# Nanobody variants against an anti-sigma factor antagonist

The target was an anti-sigma factor antagonist from Actinomycetes.

Target sequence: MRLKASRCPCHRLSSRIGGAFMPGLTFASQRLPGVTVISVAGEVDETNAGQLDGYLRQCRQLPGEHMVIDLSEVRFLGSAGLRVLLNTHAFARQHGGSLQLGAPHPVLARFLETTQAQSVLRVHATVEQAVVAALREAQISRPSAPEEKVRVASGLGLQQLP

Starting nanobody, numbered sequentially along the chain: QLQLQESGPGLVKPSETLSLTCTVSGGSISSGVFFWGWIRQPPGKGLEWIGHIYGTGSTKYNPSLENRVTISVDTSKNQFSLKLSSVTAADTAVYYCARTDVLDGEIEHRGQGTLVTVSS

The predicted pose of the binder on its target:
Amino acid sequence: MRLKASRCPCHRLSSRIGGAFMPGLTFASQRLPGVTVISVAGEVDETNAGQLDGYLRQCRQLPGEHMVIDLSEVRFLGSAGLRVLLNTHAFARQHGGSLQLGAPHPVLARFLETTQAQSVLRVHATVEQAVVAALREAQISRPSAPEEKVRVASGLGLQQLP
Amino acid sequence: QLQLQESGPGLVKPSETLSLTCTVSGGSISSGVFFWGWIRQPPGKGLEWIGHIYGTGSTKYNPSLENRVTISVDTSKNQFSLKLSSVTAADTAVYYCARTDVLDGEIEHRGQGTLVTVSS
Repeated sequence: MRLKASRCPCHRLSSRIGGAFMPGLTFASQRLPGVTVISVAGEVDETNAGQLDGYLRQCRQLPGEHMVIDLSEVRFLGSAGLRVLLNTHAFARQHGGSLQLGAPHPVLARFLETTQAQSVLRVHATVEQAVVAALREAQISRPSAPEEKVRVASGLGLQQLP
Repeated sequence: QLQLQESGPGLVKPSETLSLTCTVSGGSISSGVFFWGWIRQPPGKGLEWIGHIYGTGSTKYNPSLENRVTISVDTSKNQFSLKLSSVTAADTAVYYCARTDVLDGEIEHRGQGTLVTVSS
């Protein structure tokens, strides 16, 4: 057995960077035909992983949807956040959907590569690659649908993706 | 209260297939944060990892056994199973089902074990 997810290197200890201008964790989403792209910004730790979980559940209209998480603005993602992503991934697979992760910060990417989470999660260097993978999965599970755009706000899901 | 319970025949003839089932209660086998696996302890020897399954599909097996082993899951019954083909006396052991945390990798919660004897 080679399941040596040694000690999680992403410690929550005093790493919180509560910026004077940042309220912590924000979200946005954009709906494409058959795929929802969710952008996450900020830091995810034990105190707010439930917000991430809640937002991902809200974005899921059907159990078998295909989702992309844009991690490019995530400065920190601890074990609690990774467990949310693992459970989201498992739920999607169980129902014929998928979860793709795109553009993790290099430190986060390396952390994922050193844990058994990398053998489970679908991680891509760019959001574009993650979207292509998700669209490919969506094409296999259902025909293409007309394009549609969804606007979401910061933290409330009403802000258009970049 | 997570419980893992092994079940299956205690006696298997040489060359046949050993088949065991683990019933999980107090937790979901579909969880994204756990591996579900099998380990065994032959008489007078240490523990040997057989393999595991993640969620509903991905498997990994001990290279020394991988050509004879299949682990599968039945989510509707919250169960996972072991099939070990072409058994010999060397496969006589106490078999345990176990849960492993995906991130930790070293925390196991296991059943009480069931003895399987391979006898001609």

Every structure and binding outcome here was predicted by computation, with no experiment behind it.

## Round 1: F35N+L103W

The binder with F35N+L103W was predicted to fall far short of the starting design. Its F35 in CDR1 had rested on target Q116 and V120, and its L103 in CDR3 on target S79, L82, R83 and L86. The variant could not be placed reliably. Losing an aromatic face or crowding the leucine's site could each have been responsible. The start remained the working design.

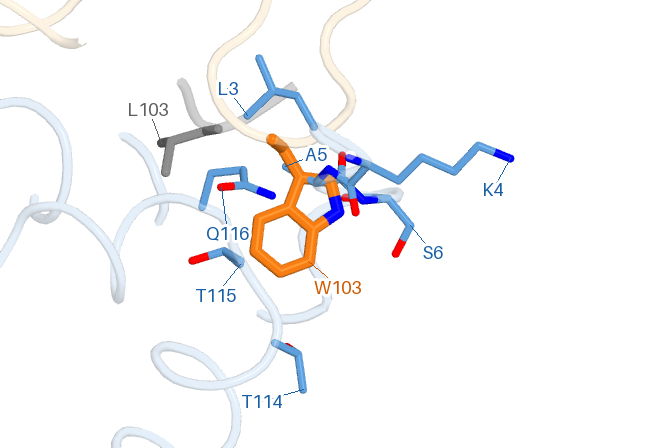
L103W, overlaid on the earlier pose near target T114, T115 and Q116, with the old side chain gray, the new one orange and target residues blue. Only one of the repeated predictions is pictured each time, with dashes for its possible hydrogen bonds; the description keeps to bonds found in a majority of the models.

## Round 2: G57W

For G57W, the predicted call was far worse. Binder G57 in CDR2 had made no lasting target contact, yet the variant had no dependable binding mode. Tryptophan may have been too bulky, or the loop may have needed glycine's backbone freedom. Glycine stayed.

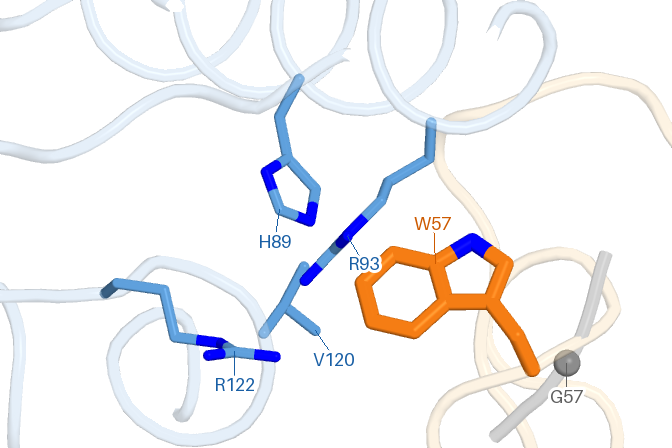
G57W beside target H89, R93, V120 and R122.

## Round 3: S31A

When S31A was modeled, the complex was strongly destabilized. Binder S31 in CDR1 had only grazed target N87, which hardly explained why the variant's placement became uncertain. The hydroxyl perhaps helped shape the loop. The swap was dropped.

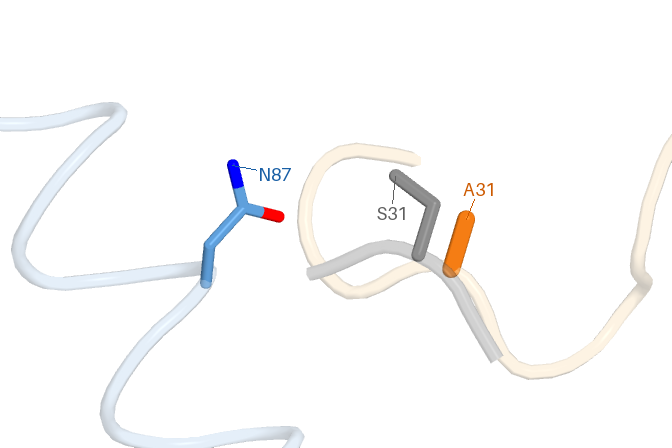
S31A next to target N87.

## Round 4: G55V+L103I

The binder with G55V+L103I was predicted to outbind the working design by a wide margin, in a shifted pose. In CDR2, G55 had lacked a steady partner, whereas V55 packed against target Q94. Binder I103 kept leucine's contacts with target S79, L82, R83 and L86 and also reached T115 in a target loop.

Added nonpolar surface and a differently branched side chain plausibly improved the fit, but neither swap was tested alone. Both entered the working design.

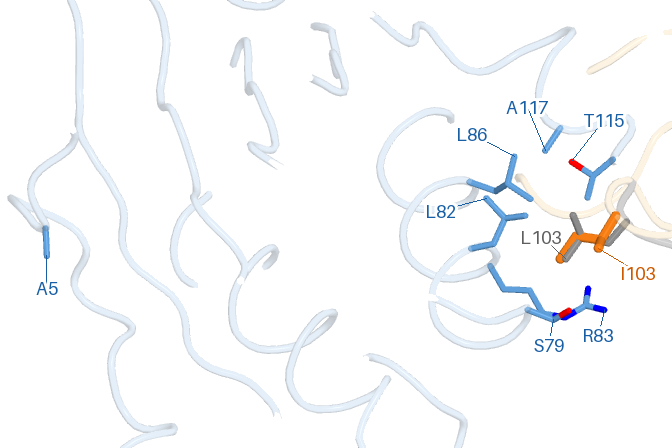
L103I among target S79, L82, R83, L86 and T115.

## Round 5: V33A

V33A drew a prediction of worse binding. Binder V33 in CDR1 had sat against target R83 and L86, while alanine only brushed target L86 and N87. The missing methyl groups probably left that helical surface poorly covered, and valine was retained.

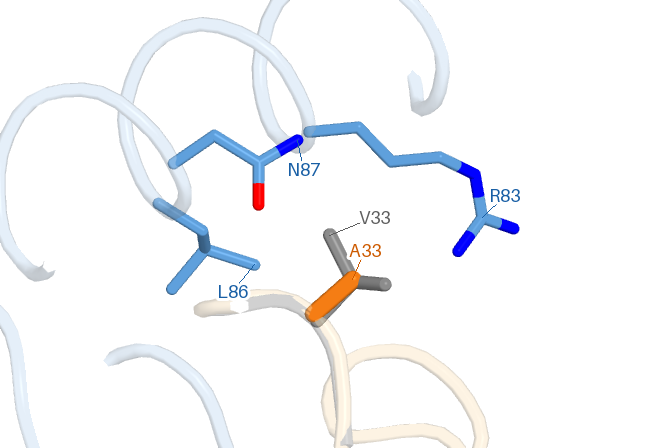
V33A facing target R83, L86 and N87.

## Round 6: S30G+S58Y

Modeling S30G+S58Y gave a much less stable complex. Binder S30 had lightly touched target A90 and Q94, and binder S58 had skimmed target S119. No trustworthy pose emerged afterward. A looser CDR1 or a crowded CDR2 were both possible causes, and neither swap was kept.

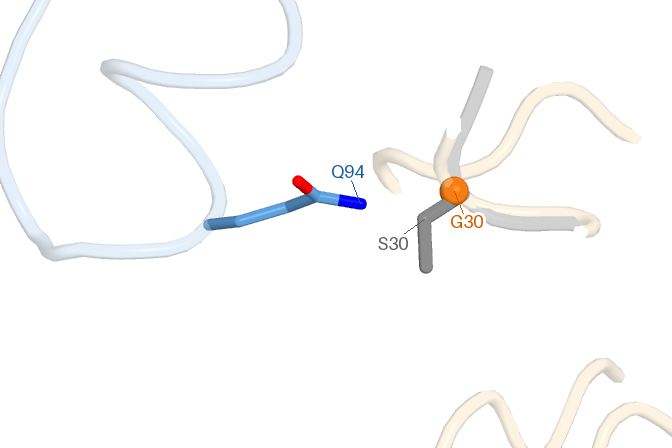
S30G, overlaid on the earlier pose near target Q94.

## Round 7: S58D

The binder with S58D outperformed the working design in the prediction. Serine's faint contact with target S119 gave way to an equally faint one between aspartate and target V120, and binder V55 stopped packing against target Q94. These contacts did not account for the gain. D58 was carried forward with V55 and I103.

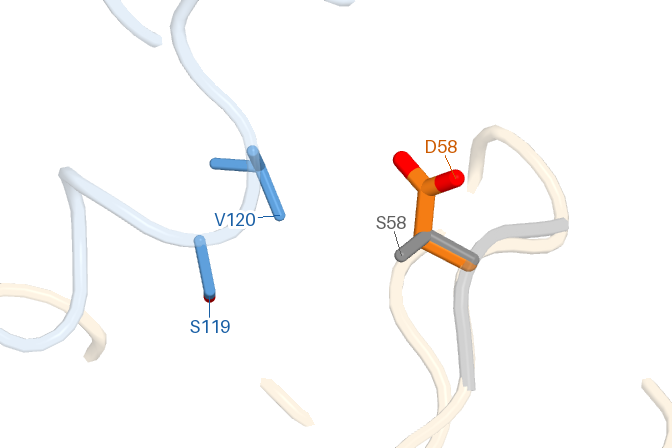
S58D alongside target S119 and V120.

## Round 8: Y54L

For Y54L, the computed verdict was far worse. Binder Y54 in CDR2 had hydrogen-bonded to the backbone of target L86 and lain against target H89 and V120. Leucine kept only V120.

Elsewhere, binder G32 lost its backbone hydrogen bond to target N87, and binder V33 and I103 let go of target R83 and T115, respectively. New packing of binder T56 on target A90 and a salt bridge from binder D58 to target R93 did not compensate. Leucine apparently lacked the reach and polar tip this site needed, so tyrosine stayed.

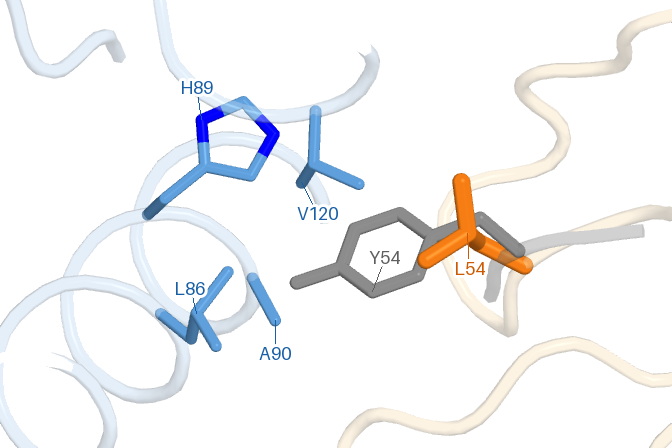
Y54L with target L86, H89, A90 and V120.

## Round 9: V33R+F35Q

When V33R+F35Q was modeled, the complex was severely weakened. Binder V33 had covered target R83 and L86, and binder F35 had covered target Q116 and V120. The variant's pose was too uncertain to read. Arginine may have been repelled by target R83, and glutamine may have been a poor substitute for a hydrophobic ring. Both were discarded.

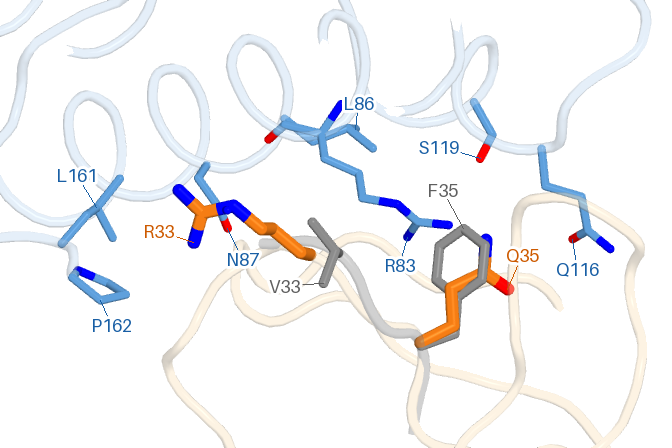
V33R+F35Q, overlaid on the earlier pose near target R83, L86, N87, Q116 and S119.

## Round 10: Y54F

The binder with Y54F was predicted to trail the working design badly. Phenylalanine packed against target L86, A90 and V120, but gave up the H89 contact and the hydrogen bond to the L86 backbone.

Binder V33 gained packing on target N87, and binder I103 a backbone hydrogen bond with target Q116. However, binder G32, V102 and I103 lost their links to target N87, A117 and R83, respectively. Since only a hydroxyl had been removed, that group likely helped hold the wider interface in register. Y54 was kept.

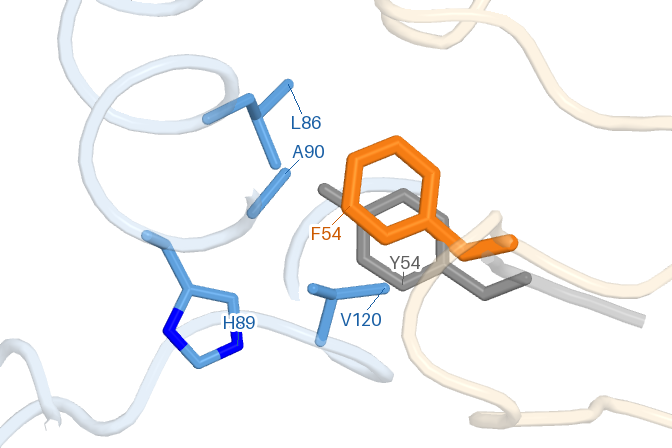
Y54F amid target L86, H89, A90 and V120.

## Round 11: H52R

The predicted call on H52R was better. Binder H52 in CDR2 had scarcely reached target Q116, whereas arginine formed a hydrogen bond to target S119. Its longer, flexible side chain probably brought a donor within range of the serine. R52 joined the working design.

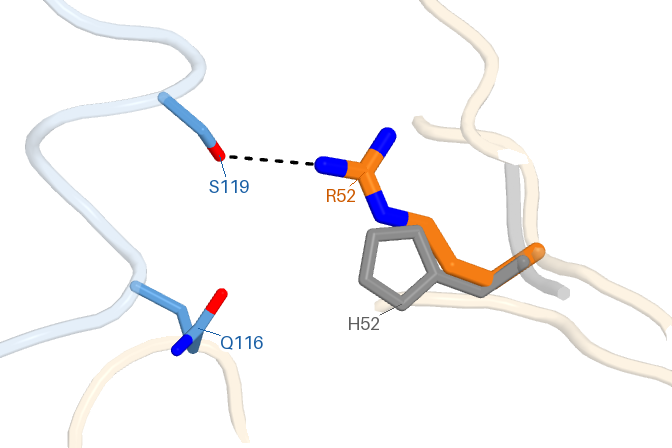
H52R near target Q116 and S119.

## Round 12: G32I

With G32I modeled, the complex lost a great deal of stability. The backbone hydrogen bond from binder G32 in CDR1 to target N87 was replaced by packing on target L86 and N87, and the pose moved. Binder T56 picked up target A90, but binder V33 lost target L86, and binder Y54 lost both its hydrogen bond and its contact with target H89. There seemed to be no room for a bulky side chain so close to the helix, and glycine stayed.

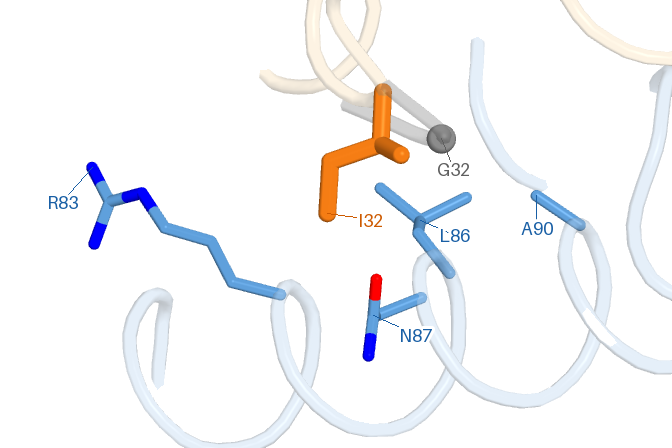
G32I beside target R83, L86, N87 and A90.

## Round 13: D58G

The binder with D58G was expected to bind far more weakly than the working design. Aspartate had made only glancing contact with target S119 and V120, and glycine made none that persisted. So small a change did not explain the drop, though charge or loop rigidity may have mattered. D58 remained.

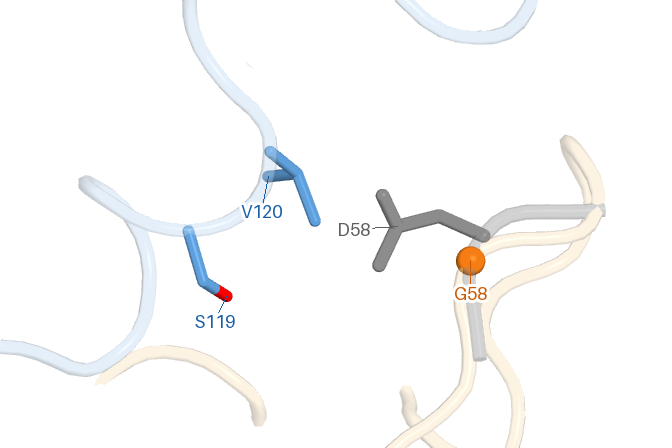
D58G next to target S119 and V120.

## Round 14: V55H

V55H received a computed verdict of much worse. Binder V55 by now only brushed target A90 and Q94. Histidine pressed against A90, and the pose shifted. The larger ring may have made its contact by nudging the binder out of a better position. Valine was retained.

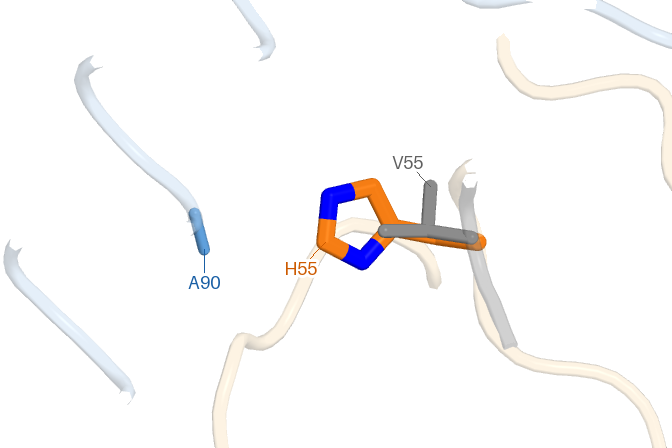
V55H near target A90, with the earlier binder overlaid on the new pose.

## Round 15: V33M+T56K

When V33M+T56K was modeled, the complex was sharply destabilized. Binder M33 kept target R83 and L86 and added N87. Binder K56 kept threonine's packing on target R93 and added a backbone hydrogen bond to it, while binder V55 also met R93.

However, the hydrogen bonds from binder G32 to target N87 and from binder Y54 to target L86 both disappeared. Those losses probably outweighed the additions, though neither swap could be blamed individually. The pair was dropped.

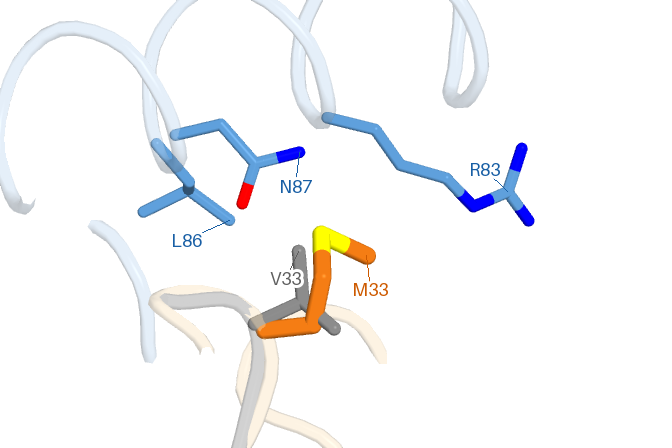
V33M near target R83, L86 and N87, with the earlier binder overlaid on the new pose.

## The resulting design: H52R+G55V+S58D+L103I

The best design overall was predicted to bind far better than the start, and its interface was modeled with confidence.

Final sequence: QLQLQESGPGLVKPSETLSLTCTVSGGSISSGVFFWGWIRQPPGKGLEWIGRIYVTGDTKYNPSLENRVTISVDTSKNQFSLKLSSVTAADTAVYYCARTDVIDGEIEHRGQGTLVTVSS

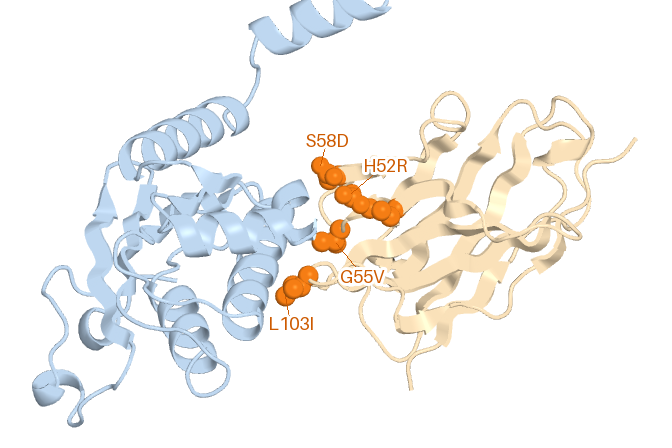
The whole final complex, with the target pale blue, the binder pale orange and the H52R+G55V+S58D+L103I side chains as orange spheres.

## What this target wanted from a binder

The predictions favored compact, branched hydrophobic side chains over the target's helical surface from S79 to L86. Binder V33, V102 and I103 supplied them, while binder D101 formed a salt bridge with target R83. Nearby, aromatic binder F35 covered target Q116 and V120, and binder V102 paired backbone to backbone with Q116.

They also favored well-placed hydrogen bonds: glycine at binder 32 for a close approach to target N87, tyrosine at 54 for the target L86 backbone, and arginine at 52 for target S119. Elsewhere in CDR2, T56 rested on target R93, and valine at 55 and aspartate at 58 fared best despite little direct contact.

The models argued against bulk at binder 32 and 57, histidine at 55, removing the hydroxyl at 31 or 54, and trimming 33 or 58. Polar residues at 35, long ones at 33 and tryptophan at 103 also looked unfavorable, though they were tested only in pairs. Every variant that traded away the G32 and Y54 hydrogen bonds for new contacts was predicted to bind far worse.